Student: The target is a putative MobA-like protein from Hyphomicrobiales, or possibly one domain of it: MNPSSITVAAIILAAGRATRMRDHGHKLLAKFDGVPLIRRTVSIAMASRSSSVTVVTGYRRDDIENSIDGMGAHIVHNPNFSVGIGSSIVAGFSGSHVKSAAGAIIMLADMPKLETEHLNRLIAVFRENNGRSIVRAVSGSSPGHPVILPSTFYERVIALNGDFGARQIMDKSKGDTIEVDIGNAAIRDVDTPEAIIAAGGLLDQEASQTEL

The starting binder is this nanobody: QVQLQESGGGLVQPGGSLRLSCAASGFTFSGYAMSWVRQAPGEGREWVSYIVAIDGRTYYADSVKGRFTIARDNVKNTLYLLMDSLKSDDTAVYYCARIRRVIEYDGDEIEYDVWGQGTQVTVSS

Where do they meet?

Tutor: The site includes the target's helical residues Ser43, Met46, Ala47, Glu65 and Asn66, a loop from Asp69 to Ala73, the strand at His74 and Ile75, and nearby His97. The binder's CDR1 lies against the loop, CDR2 covers the Met46 patch, and CDR3 runs from the loop along the strand. Numbering is sequential along each chain, without an antibody scheme. All structures and binding effects here are computed, not measured.

Student: What does I103Y do in the binder's CDR3?

Tutor: It is predicted to be highly beneficial, and this variant becomes the incumbent, the best design so far, on which new changes are made and judged. Ile103 only grazes target Ile75. Tyr103 rests against target Ile75 and Glu65 and hydrogen bonds to the latter, so a ring with a polar tip seems to suit this mixed surface. Elsewhere, binder Asp108 gains a hydrogen bond to target His97, while binder Glu104 loses one to target His74 and binder Tyr105 leaves target Val76.

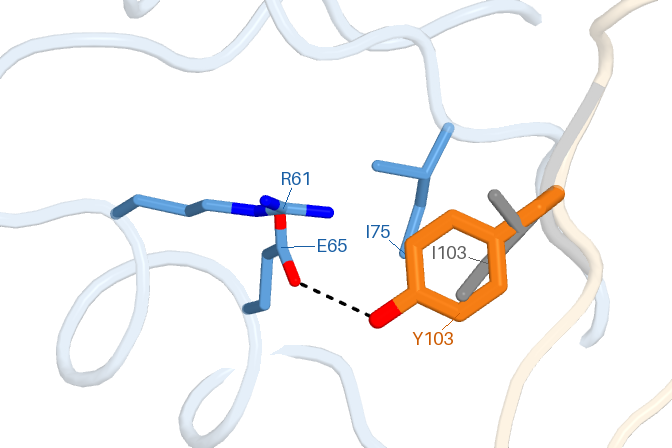
I103Y beside target Arg61, Glu65 and Ile75, with the old side chain gray, the new one orange and target residues blue. These views use one predicted model apiece and draw its polar contacts as dashes; a bond that most other predictions lack is treated as absent in the text.

Student: And I99Y, at the base of CDR3?

Tutor: That variant is expected to be a much weaker binder. Ile99 has only glancing contact with target Gly70, yet with tyrosine there the complex cannot be modelled reliably. The ring may disturb the base of the binder's loop, though no contacts confirm this.

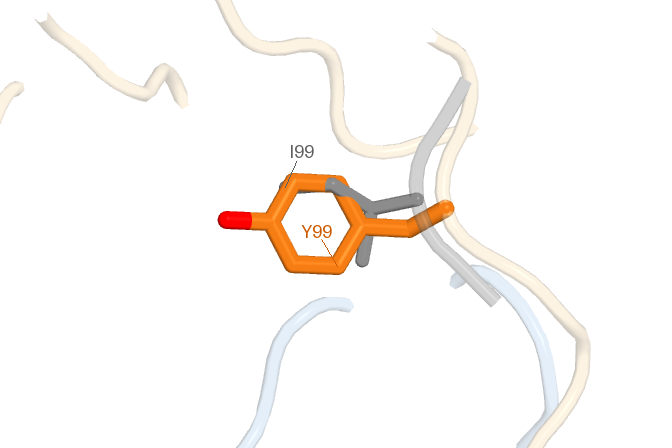
I99Y overlaid on the incumbent's pose, with no target residue close enough to draw.

Student: How does R101S fare?

Tutor: It is predicted to be strongly deleterious. Arg101 in CDR3 forms salt bridges with target Glu65 and Asp69, hydrogen bonds to Asn66 and lies against Ile75. The variant has no dependable placement on the target, plausibly because serine lacks both the reach and the charge for this acidic patch.

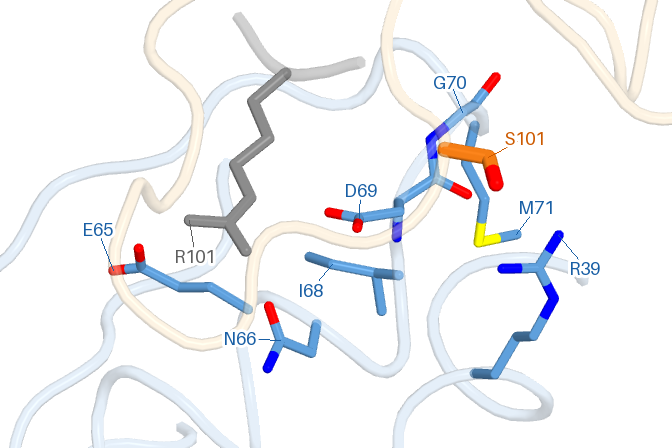
R101S overlaid on the incumbent's pose, near target residues including Glu65, Asn66 and Asp69.

Student: What about T58K in CDR2?

Tutor: The prediction is neutral, so the incumbent keeps Thr58. Neither threonine nor lysine makes lasting contact with the target. Neighbouring binder Arg57 gains a hydrogen bond to target Ser50, without apparent benefit.

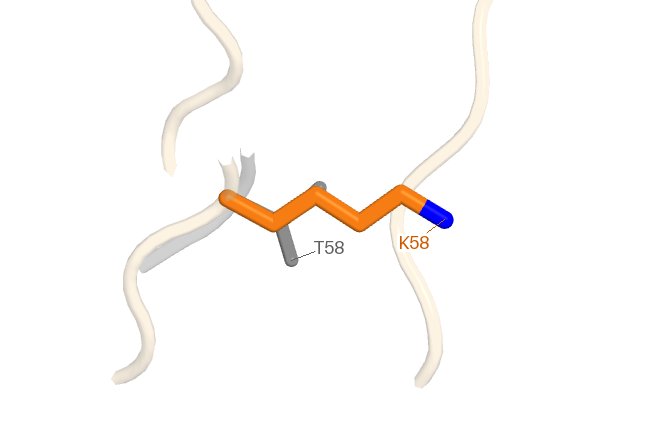
T58K, with no target residue within drawing range.

Student: Back in CDR3, what comes of D108L?

Tutor: This variant is expected to be a stronger binder and becomes the incumbent, carrying I103Y+D108L. Asp108 hydrogen bonds to target His97, whereas Leu108 nestles against both His74 and His97. Binder Glu104 also gains hydrogen bonds to those histidines. The benefit may come from leucine covering the rings while glutamate takes over the polar role.

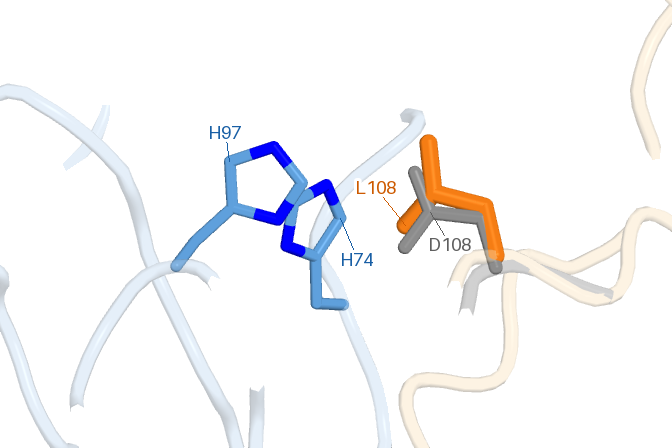
D108L beside target His74 and His97.

Student: What happens with I99N?

Tutor: A much weaker binder is expected. Asn99 skims target Gly70 just as isoleucine does, so the contacts do not explain the drop. Since a large aromatic and a small polar residue both fare badly, isoleucine's nonpolar, branched shape may support CDR3 from within the binder.

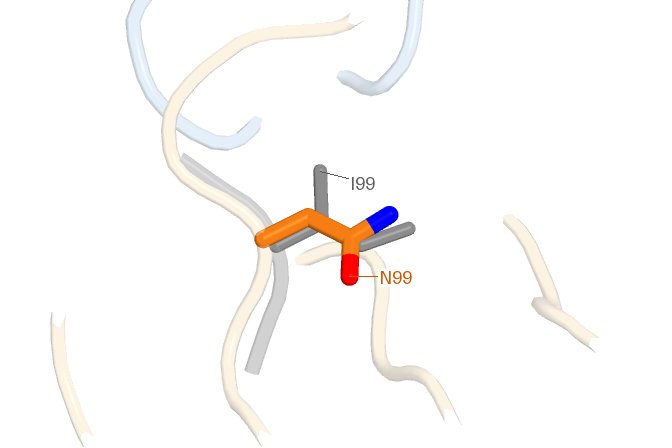
I99N, with no target residue near enough to show.

Student: And Y50N, at the start of CDR2?

Tutor: It is predicted to be deleterious. Tyr50 leans on target Gly72 and hydrogen bonds to its backbone and to His74. Asparagine can form hydrogen bonds too, but it is presumably too short here and holds no stable contact. Binder Glu104 also loses its hydrogen bond to target His97.

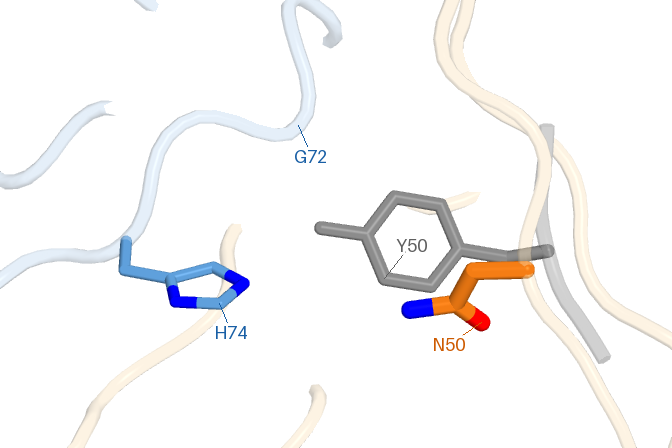
Y50N beside target Gly72 and His74.

Student: What does T58A do?

Tutor: Predicted binding is essentially unchanged, and the incumbent stays. Alanine, like threonine and lysine, does not steadily engage the target, which suggests that this side chain matters little to the interface.

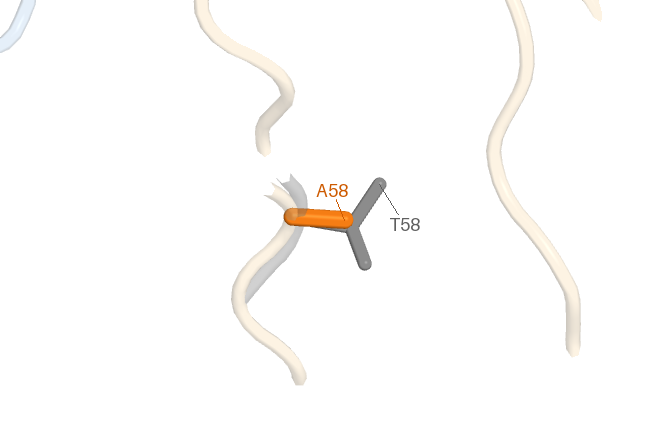
T58A, with no target residue close enough to draw.

Student: How about D106G in CDR3?

Tutor: This is predicted to be neutral and is not carried forward. Asp106 has no persistent target partner, and Gly106 merely brushes target Ser94 and Ser96. Little seems to be lost or gained by removing the side chain.

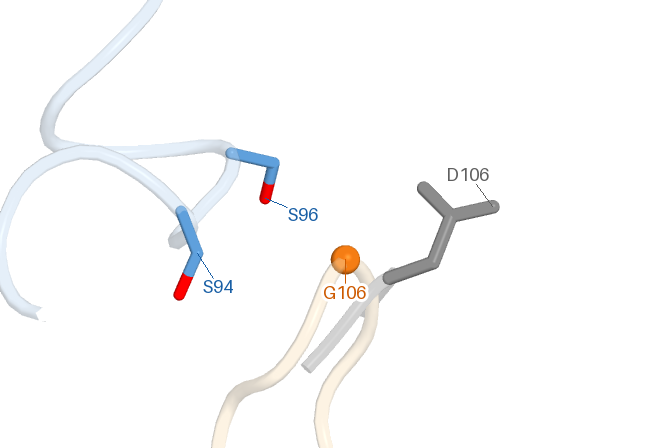
D106G near target Ser94 and Ser96.

Student: What does the charge reversal E104R do?

Tutor: It too is predicted to be neutral, so Glu104 remains. This CDR3 glutamate hydrogen bonds to target His74, Ser96 and His97 and sits against His74 and Gly95. Arginine gives up those bonds, but lies along both histidines and keeps the backbone pairing with target Ile75. That pairing and the new packing may be enough to compensate.

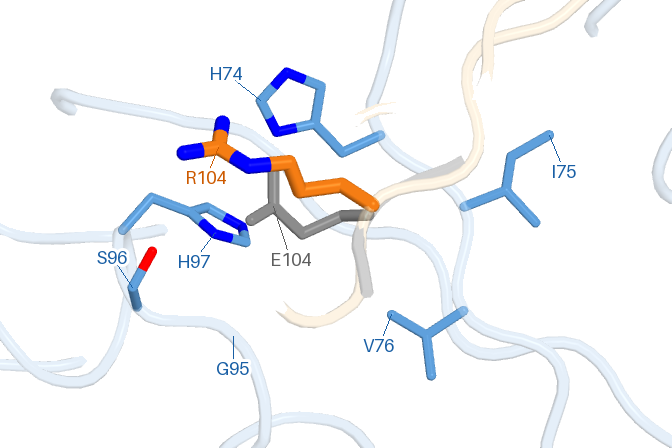
E104R among target His74, Ile75, Val76, Gly95, Ser96 and His97.

Student: And D55G in CDR2?

Tutor: The change is predicted to be beneficial, making I103Y+D108L+D55G the incumbent. Asp55 lightly touches target Met46, Ala47 and Ser48, and Gly55 just grazes Met46. The new contacts appear at binder Ala53, which now fits against target Met71 and forms a backbone hydrogen bond with it. Glycine allows backbone angles that other residues resist, and may let CDR2 settle closer.

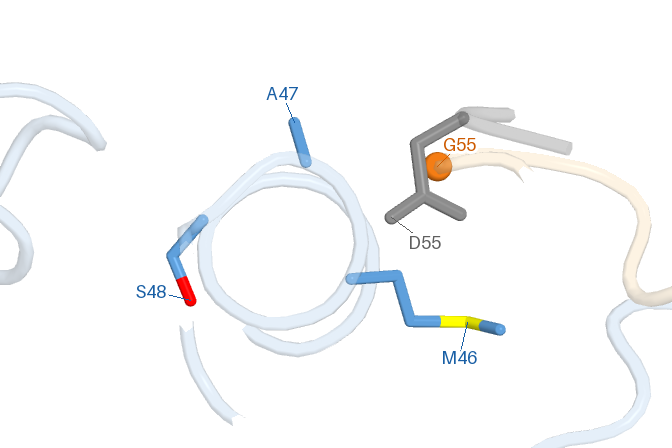
D55G near target Met46, Ala47 and Ser48.

Student: Next door, what about I54R?

Tutor: The variant is expected to be a far weaker binder. Ile54 covers target Ser43, Met46 and Ala47, while Arg54 finds no steady partner, and binder Ala53 loses its contacts with target Met71. A long, charged side chain appears ill suited to this largely nonpolar helix face.

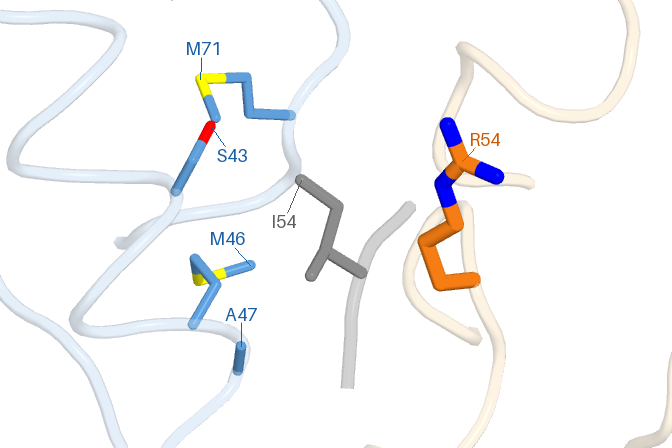
I54R beside target Ser43, Met46, Ala47 and Met71.

Student: How does E104R fare now that the binder has Gly55?

Tutor: Again the prediction is neutral, and the incumbent keeps glutamate. Arg104 loses the hydrogen bonds to target His74 and Ser96, though this time it has one to His97. It still lies against both histidines and pairs with the backbone of target Ile75, supporting the idea that either long side chain can serve.

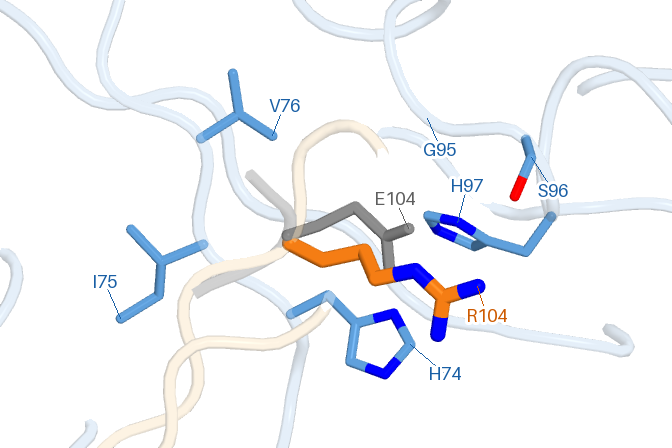
E104R in the Gly55 background, with target residues including His74, Ile75, Ser96 and His97.

Student: What is the effect of I99R?

Tutor: It is predicted to be severely deleterious. Ile99 still has only its faint contact with target Gly70, and the arginine variant yields no trustworthy complex. With aromatic, polar and charged replacements all faring badly, a structural role for isoleucine is a reasonable inference, though the target contacts cannot establish it.

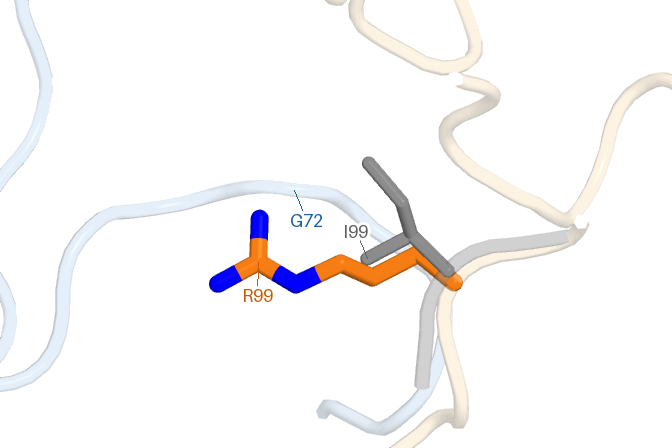
I99R overlaid on the incumbent's pose, near target Gly72.

Student: And V52L in CDR2?

Tutor: A weaker binder is expected. Val52 sits against target Met46, and leucine keeps that contact while also reaching Gly72. However, binder Tyr50 loses its packing and hydrogen bond with target Gly72, and binder Ala53 loses its backbone bond to target Met71. The extra bulk seems to crowd out its neighbours, outweighing a new contact between binder Arg57 and target Ser51.

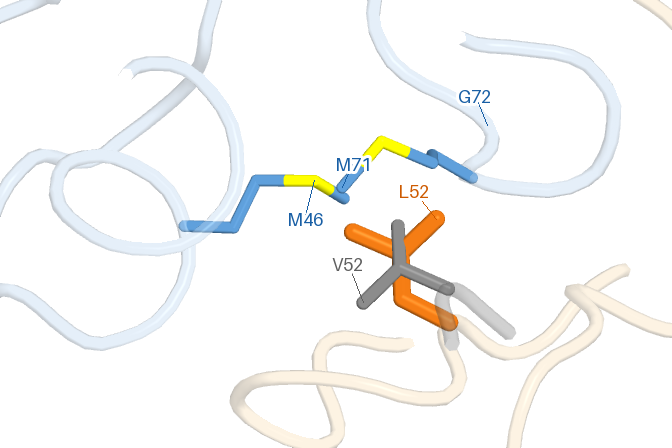
V52L beside target Met46, Met71 and Gly72.

Student: What comes of R101E?

Tutor: This change is predicted to be deleterious. Glu101 still rests on target Asp69 and Ile75, but arginine's salt bridges to Glu65 and Asp69 and its hydrogen bond to Asn66 disappear. Binder Arg100 also loses its salt bridge to target Asp69. Losing the positive charge probably hurts both this variant and R101S. Repulsion alone cannot be the reason, because uncharged serine suffers the larger setback against its own incumbent; glutamate's length may preserve useful packing.

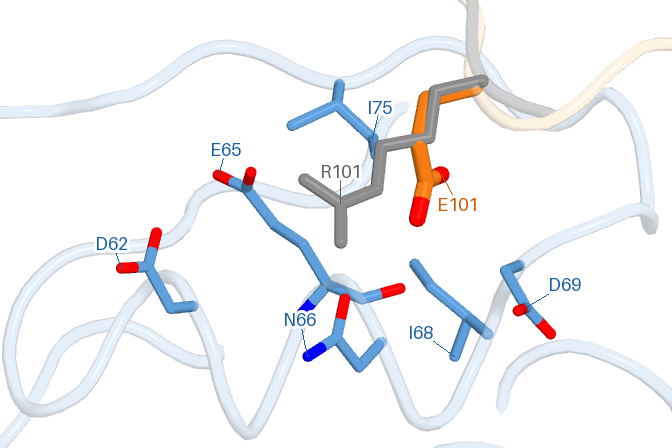
R101E among target residues including Glu65, Asn66, Asp69 and Ile75.

Student: What about V102P in CDR3?

Tutor: It is expected to give a much weaker binder. Val102 lies against target Gly72 and His74 and makes a backbone hydrogen bond with Ile75. With proline, no reliable binding arrangement emerges. Proline lacks an amide hydrogen and constrains the backbone, so it probably disrupts the pairing with the target's strand.

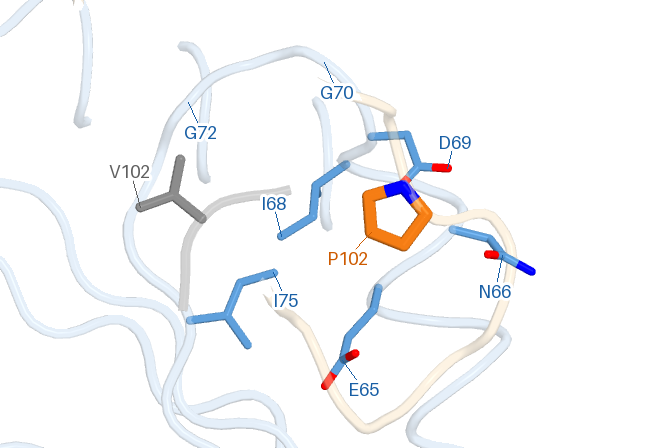
V102P overlaid on the incumbent's pose, near target residues including Gly70, Gly72 and Ile75.

Student: Which design ranks best overall?

Tutor: The incumbent, I103Y+D108L+D55G, is expected to be a much stronger binder than the start, and its interface is modelled with confidence. Its sequence is: QVQLQESGGGLVQPGGSLRLSCAASGFTFSGYAMSWVRQAPGEGREWVSYIVAIGGRTYYADSVKGRFTIARDNVKNTLYLLMDSLKSDDTAVYYCARIRRVYEYDGLEIEYDVWGQGTQVTVSS

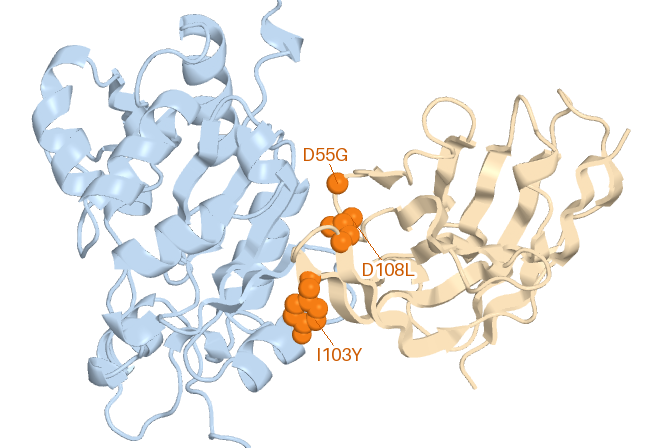
The whole final complex, with the target pale blue, the binder pale orange and the side chains that differ from the start as orange spheres.

Student: So what does this target want from a binder?

Tutor: The predictions favor a CDR3 that pairs its backbone with target Ile75, through binder Val102 and position 104, and brings positive charge to target Glu65 and Asp69, through binder Arg101 and its untested neighbour Arg100. They favor tyrosine at binder position 103, which can both pack and hydrogen bond, and nonpolar leucine at 108, against the target's histidines.

In CDR2, they favor the reach and hydroxyl of Tyr50, compact Val52 and hydrophobic Ile54 over the target's Met46 patch, and a flexible Gly55. Binder Arg57 hydrogen bonds to the target's backbone, and binder Tyr32 and Ala33 meet target Gly70, though no variant tests these. Binder positions 58, 104 and 106 tolerate the changes tried.

On the binder's side, the predictions argue against replacing Ile99 despite its scant contact, shortening Tyr50, adding bulk at 52, putting arginine at 54, removing the positive charge at 101, or placing proline at 102.